The target is an ANR family transcriptional regulator from Haemophilus. The site spans parts of its helices and neighboring loops, and the binder is a nanobody (VHH).

Target sequence: MNKTRLKSYLEHANPAKESEQQGNYGLAAKRWRSAWIAAPTETQTNWSFARAEYCFKKAIEEGQIKLEKTRQYDFKQFMGKRDE

Starting nanobody: EVQLVESGGGLVQPGGSLRLSCAASGFTISDAWMSWVRQAPGKGLEWIGTIDDGGSTFYNPSLKSLVTISRDNSKNTLYLQMNSLRAEDTATYYCAAYVFYYDGRKLTIVFYWGQGTTVTVSS

All structures and binding outcomes here are model predictions, so experiments might show something different. Numbering runs sequentially along each chain, with no antibody scheme.

In the starting model, the binder's CDR3 runs alongside target Gln64 to Lys66, pairing backbone to backbone. Binder Trp33 rests against target Lys30, Arg33 and Phe78, while framework Trp47 covers target Gly80 and Lys81. Each variant is built on the parent sequence, meaning the best design so far, and compared with it.

With tyrosine in place of Phe58, the predicted association with the target deteriorates. In the parent, this CDR2 ring lies against target Ile37. Tyrosine adds only a hydroxyl, but the variant has no reliable pose, so contacts cannot explain the decline.

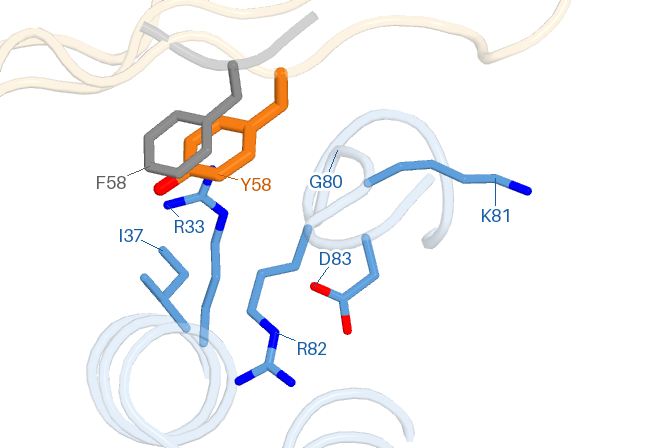
Tyrosine in place of Phe58 near target Arg33 and Ile37, with the old side chain gray, the new one orange and target residues blue. In every panel, a dashed line is a polar contact in that particular model; only those that persist from model to model count as bonds in the text.

The next change is asparagine in place of Leu107, and the predicted hold is far looser. This CDR3 leucine touches target Leu27 and hydrogen-bonds through its backbone to target Asn24. The variant cannot be placed with confidence, but a polar amide is probably a poor substitute in a leucine-to-leucine contact.

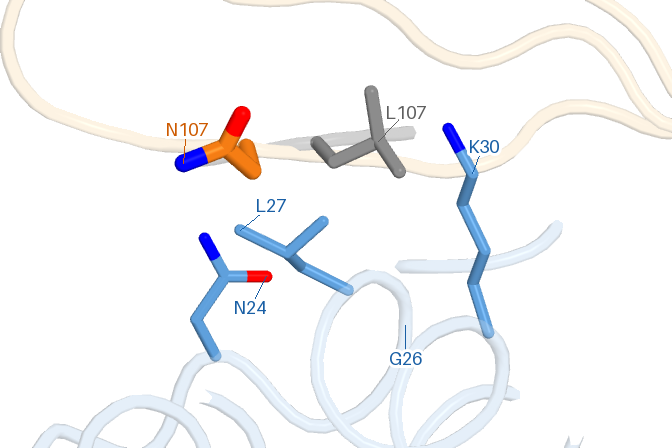
Asparagine in place of Leu107, beside target Asn24, Leu27 and Lys30.

Swap in glutamine in place of Phe100 and tryptophan in place of Ile109, and the binder is predicted to end up much weaker. In the parent's CDR3, Phe100 leans on target Lys30, while Ile109 fits against target Gly26 and Ile65 and pairs with the backbone of Gln64 and Lys66. No dependable pose emerges. Lost aromatic packing, crowding by tryptophan or both could be responsible.

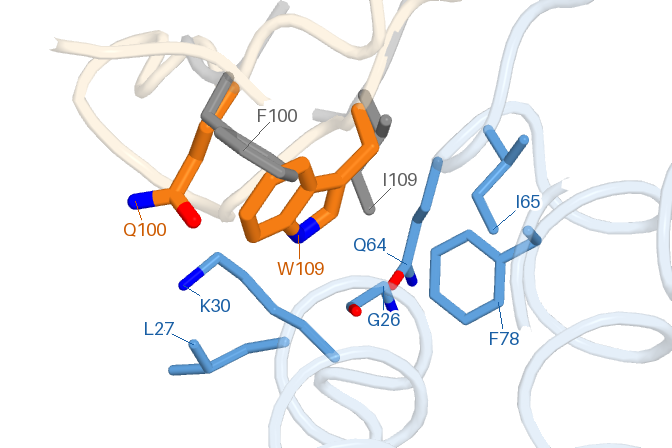
Tryptophan in place of Ile109 and glutamine in place of Phe100, overlaid on the parent's pose near target Gly26, Lys30 and Ile65.

With tyrosine in place of Phe58 and phenylalanine in place of Tyr98, the modelled association improves, and this becomes the parent sequence. The rings keep their respective target partners, Ile37 and Phe78. Since Tyr58 alone does worse, the gain points to position 98 in CDR3, where dropping the hydroxyl plausibly suits a nonpolar neighbor.

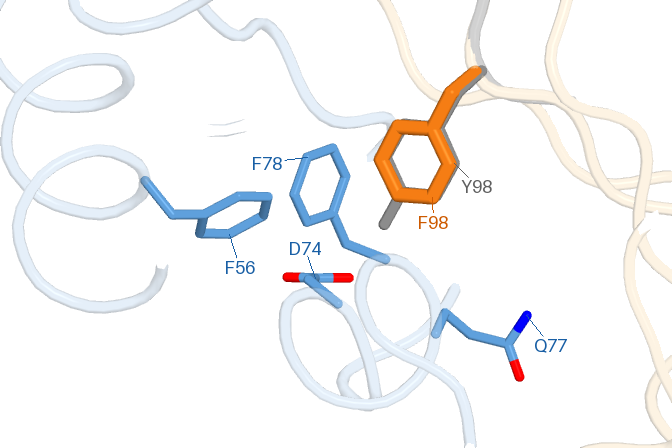
Phenylalanine in place of Tyr98, among target Phe56, Asp74, Gln77 and Phe78.

The changes are asparagine in place of Arg105 and proline in place of Thr108, and the computed hold is much looser. In the parent's CDR3, the Arg105 backbone bonds to target Asn24 and Thr108 touches target Lys66. The variant's placement is uncertain. Proline may distort the backbone just ahead of the paired stretch, although this variant does not separate the two changes.

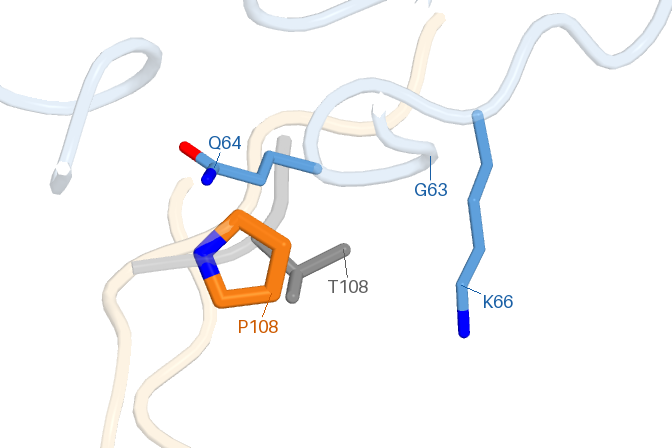
Proline in place of Thr108, near target Gly63, Gln64 and Lys66.

Put alanine in place of Lys106 and asparagine in place of Leu107, and predicted binding comes out far weaker. Lys106 only grazes target Gly23, Asn24 and Gln64, whereas Leu107 supplies the contact with target Leu27. Again there is no trustworthy pose. Asn107 causes a large drop by itself, so we learn little about the alanine.

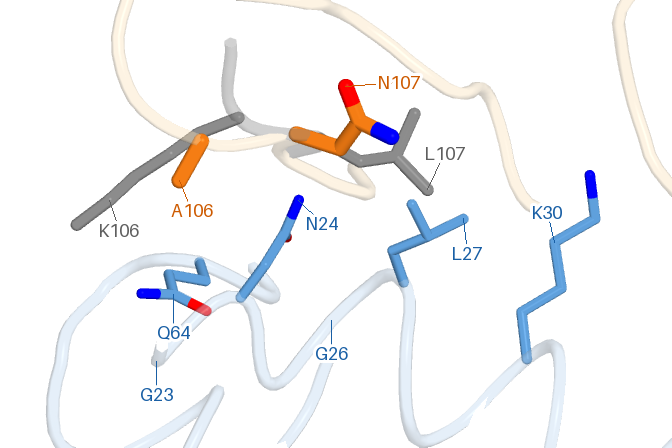
Asparagine in place of Leu107 and alanine in place of Lys106, near target Asn24, Leu27 and Gln64.

With threonine in place of Ile109, the predicted association deteriorates sharply. Threonine keeps isoleucine's branching but is smaller and more polar, and the model finds no convincing pose. The spot against target Gly26 and Ile65 likely needs the fuller hydrocarbon side chain.

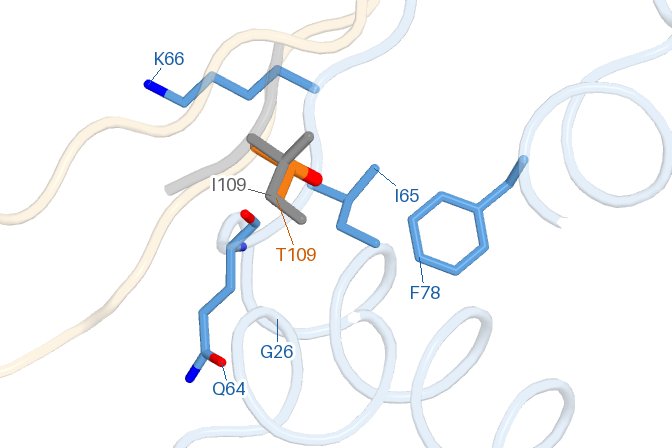
Threonine in place of Ile109, overlaid on the parent's pose near target Gly26, Ile65 and Phe78.

For glutamine in place of Asp53, the expected effect is a looser hold. The CDR2 aspartate forms a salt bridge with target Lys30, which neutral glutamine only brushes. A backbone hydrogen bond from binder Trp113 to target Glu68 also disappears, so the lost charge pair may be only part of the cost.

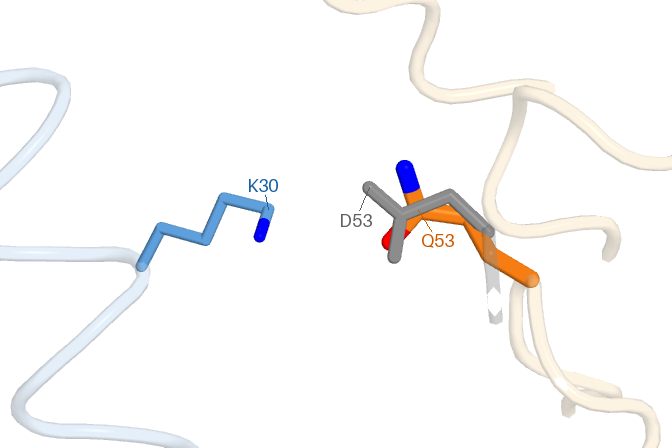
Glutamine in place of Asp53, beside target Lys30.

Swap in tyrosine in place of Phe98 and isoleucine in place of Tyr102, and the modelled binder is much weaker. Residue 98 moves from target Phe78 to Tyr73, and CDR3 residue 102, previously without a steady partner, skims target Leu27. The whole pose shifts. Binder Asp52 and Arg105 gain contacts with target Arg33 and Gly23, but binder Trp47, Leu107 and Ile109 lose their packing against target Gly80, Leu27 and Gly26, respectively. That looks like a poor trade, whichever change drives it.

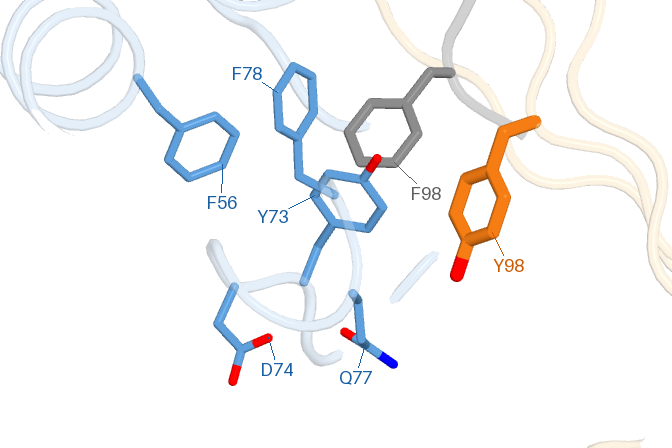
Tyrosine in place of Phe98, near target Tyr73, Gln77 and Phe78.

With asparagine in place of Arg105 and leucine in place of Phe111, the predicted association improves, and both changes carry forward. These CDR3 positions keep their backbone hydrogen bonds to target Asn24 and Lys66. Leu111 also settles against target Leu67, a contact Phe111 lacks in the immediate parent, and binder Leu107 picks up target Lys30. Leucine may fit better than the rigid ring, but neither change is tested alone.

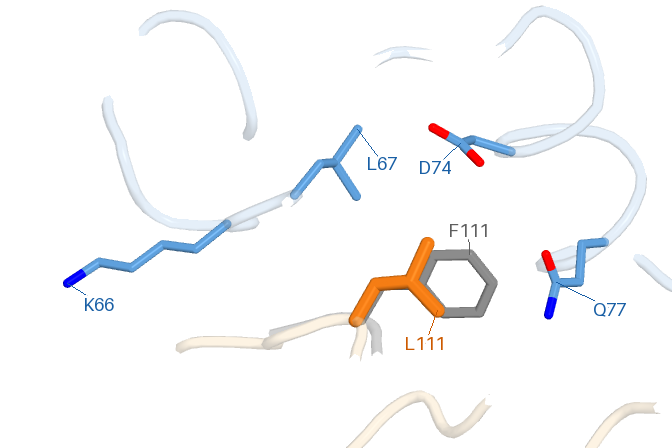
Leucine in place of Phe111, near target Lys66, Leu67 and Asp74.

The change is glutamate in place of Asp52, and the computed hold is tighter, making this the parent sequence. The CDR2 aspartate scarcely reaches target Arg33, while glutamate forms a salt bridge with it, presumably thanks to its extra methylene. Binder Thr108 also gains contact with target Gln64. The improvement comes even though binder Asp53 loses its bridge to target Lys30.

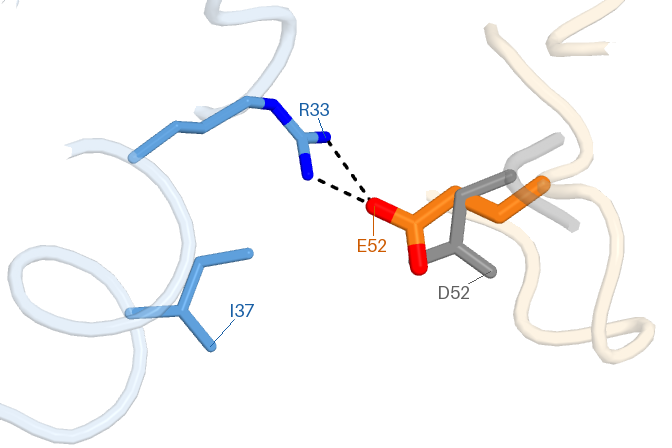
Glutamate in place of Asp52, beside target Arg33 and Ile37.

Put methionine in place of Phe100 and serine in place of Tyr102, and the binder is predicted to be far weaker. Methionine still lies against target Lys30, while serine gives up tyrosine's faint touches on target Leu27 and Lys30. Such modest differences do not readily explain the drop, though losing two aromatic rings could leave CDR3 less well supported.

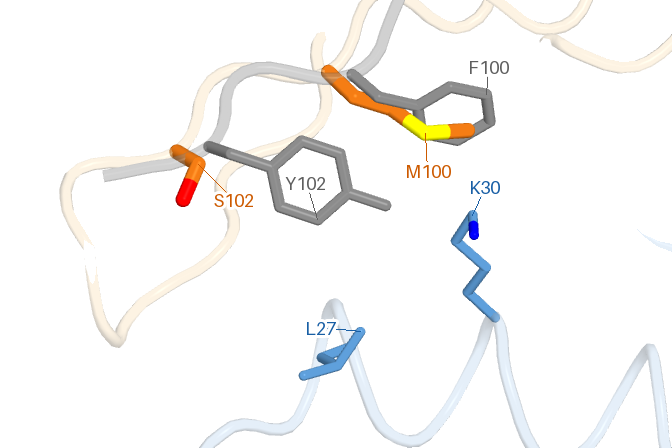
Methionine in place of Phe100 and serine in place of Tyr102, near target Leu27 and Lys30.

With asparagine in place of Phe98 and serine in place of Ile109, the modelled association deteriorates badly. In the parent, Phe98 meets target Gln77 and Phe78, and Ile109 meets target Gly26 and Ile65. Both become smaller and polar, and no reliable pose remains. The likely cost is hydrophobic packing, though its division between the two sites is unknown.

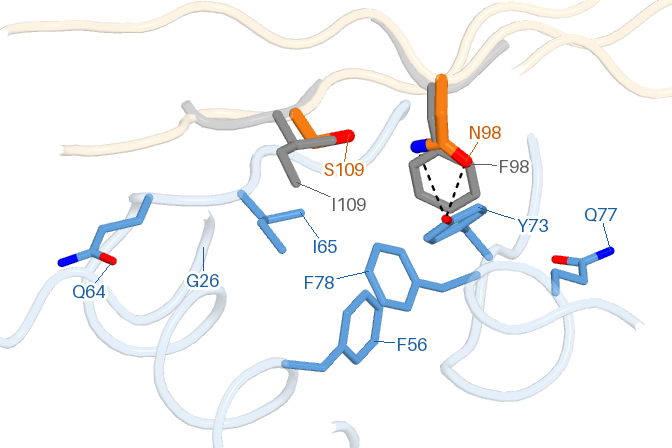
Serine in place of Ile109 and asparagine in place of Phe98, near target Gly26, Ile65, Gln77 and Phe78.

For valine in place of Tyr58 and isoleucine in place of Tyr102, the predicted effect is a looser hold. Tyr58 lightly touches target Arg33 and Ile37, and valine keeps only the former. Ile102 has no lasting target partner. A new hydrogen bond from binder Ser35 to target Gln77 apparently fails to compensate for the two missing rings.

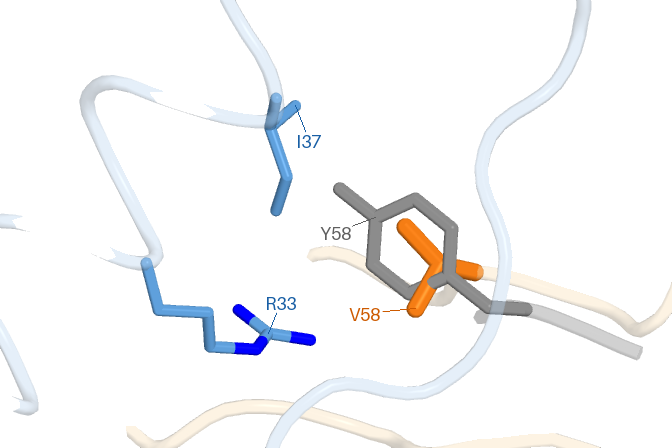
Valine in place of Tyr58, beside target Arg33 and Ile37.

Swap in serine in place of Asn105 and phenylalanine in place of Ile109, and computed binding ends up much weaker. Position 105 loses its backbone bond to target Asn24, while Phe109 retains isoleucine's contacts. Target Glu68 gains a backbone bond with binder Leu111 but loses contact with binder Trp113. The missing Asn24 bond or strain from the larger ring could each contribute.

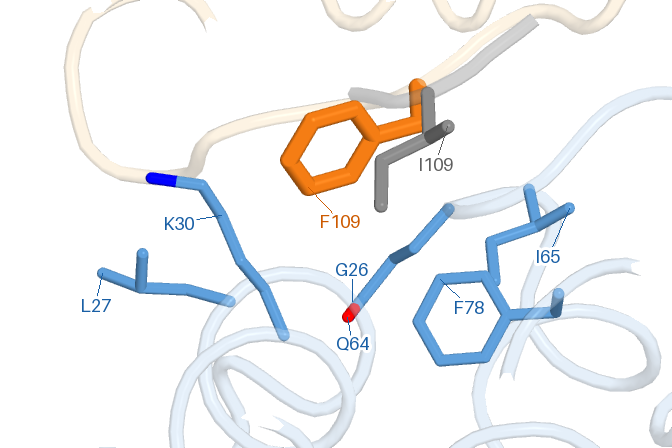
Phenylalanine in place of Ile109, near target Gly26, Gln64 and Ile65.

With isoleucine in place of Tyr102 as the sole change, the predicted association deteriorates. The glancing contacts with target Leu27 and Lys30 vanish, suggesting that even this peripheral tyrosine helps, directly or by shaping the loop. It could also account for the decline seen alongside Val58.

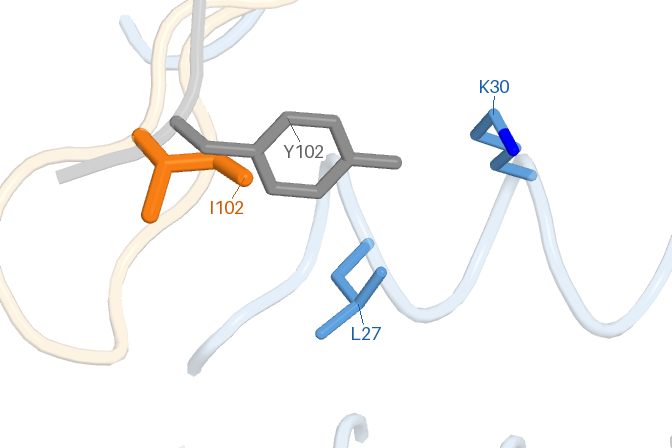
Isoleucine in place of Tyr102, near target Leu27 and Lys30.

The changes are phenylalanine in place of Thr50 and isoleucine in place of Leu111, and the modelled hold is far looser. CDR2 position 50 trades a slight touch on target Gln77 for packing against target Arg33. Ile111 keeps target Lys66 and Leu67, exchanges Asp74 for Phe56 and adds a backbone bond to Glu68. Meanwhile, binder Ile109 comes off target Gly26, and binder Tyr112 replaces Trp113 against target Glu68. Added bulk at 50 or branching near the backbone at 111 may disturb the surrounding fit.

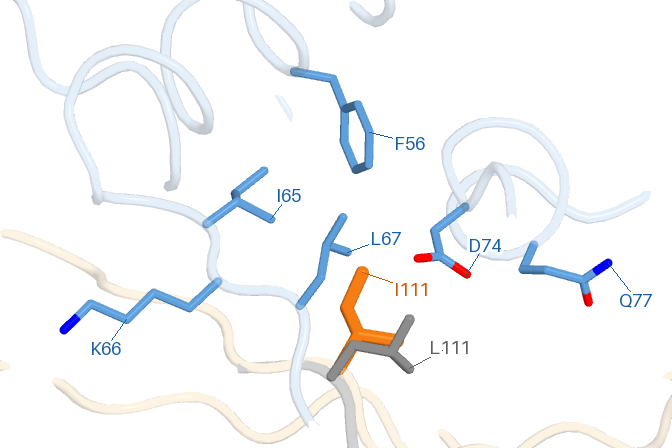
Isoleucine in place of Leu111, near target Phe56, Lys66, Leu67 and Asp74.

Put glutamine in place of Glu52 and tryptophan in place of Leu111, and the binder is expected to be much weaker. Glutamine loses the salt bridge, merely skimming target Arg33 and Ile37. Tryptophan spreads onto target Phe56, Tyr73 and Gln77 and adds a backbone bond to target Glu68, which again swaps binder Trp113 for Tyr112. The broader contact does not rescue the variant, and lost charge and excess bulk are both plausible causes.

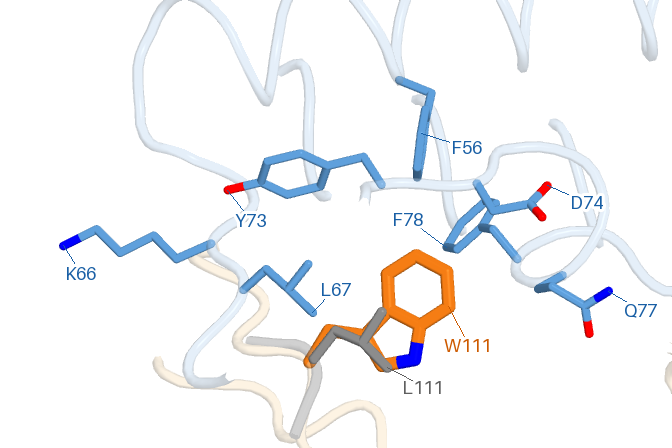
Tryptophan in place of Leu111, among target Phe56, Leu67, Tyr73, Asp74 and Gln77.

With histidine in place of Ala96 and tyrosine in place of Lys106, the computed association deteriorates. At the base of CDR3, alanine grazes target Gln77, and histidine adds only a light touch on target Asp74. Lys106 rests against target Gln64 in this parent, whereas tyrosine just brushes target Asn24. Binder Asn60 gains contact with target Lys81, but the lost Gln64 packing or the larger residue at 96 may outweigh it.

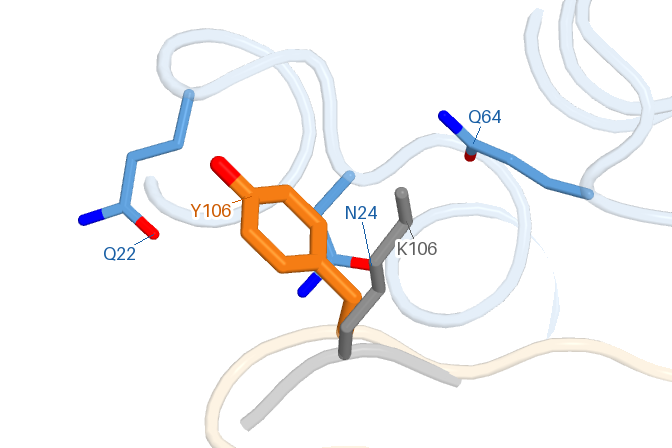
Tyrosine in place of Lys106, near target Gln22, Asn24 and Gln64.

The best design overall is the parent sequence that carries Glu52, Tyr58, Phe98, Asn105 and Leu111. It is predicted to bind far better than the start, and its interface is modelled with confidence.

Final nanobody: EVQLVESGGGLVQPGGSLRLSCAASGFTISDAWMSWVRQAPGKGLEWIGTIEDGGSTYYNPSLKSLVTISRDNSKNTLYLQMNSLRAEDTATYYCAAFVFYYDGNKLTIVLYWGQGTTVTVSS

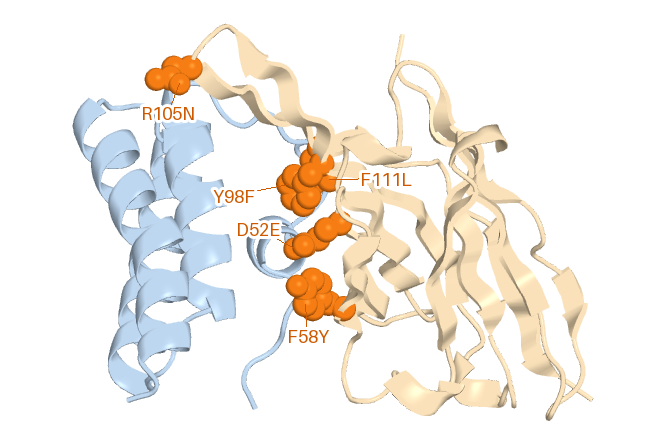
The final complex, with the target pale blue, the binder pale orange and side chains that differ from the start as orange spheres.

Against this target, the predictions favor a CDR3 that pairs its backbone with target Gln64 and Lys66, supported by well-sized hydrophobic side chains. That means leucine at binder position 107 against target Leu27, isoleucine at 109 against target Gly26 and Ile65, and phenylalanine at 98 against target Phe78. Leucine at 111 and phenylalanine at 100 also look suitable, though the evidence comes only from paired changes. In CDR2, the models prefer an acid at 52 long enough to reach target Arg33. Binder Trp33, Trp47 and Trp113 supply further packing, but no variant tests them.

The predictions argue against polar residues at 107 or 109, neutralizing the CDR2 acids and removing the Tyr102 ring. Proline at 108, large aromatics at 109 and tryptophan at 111 are also suspect, although each appears only alongside another change. Preserving the fit of the existing CDR3 contacts seems to matter more than reaching additional target residues.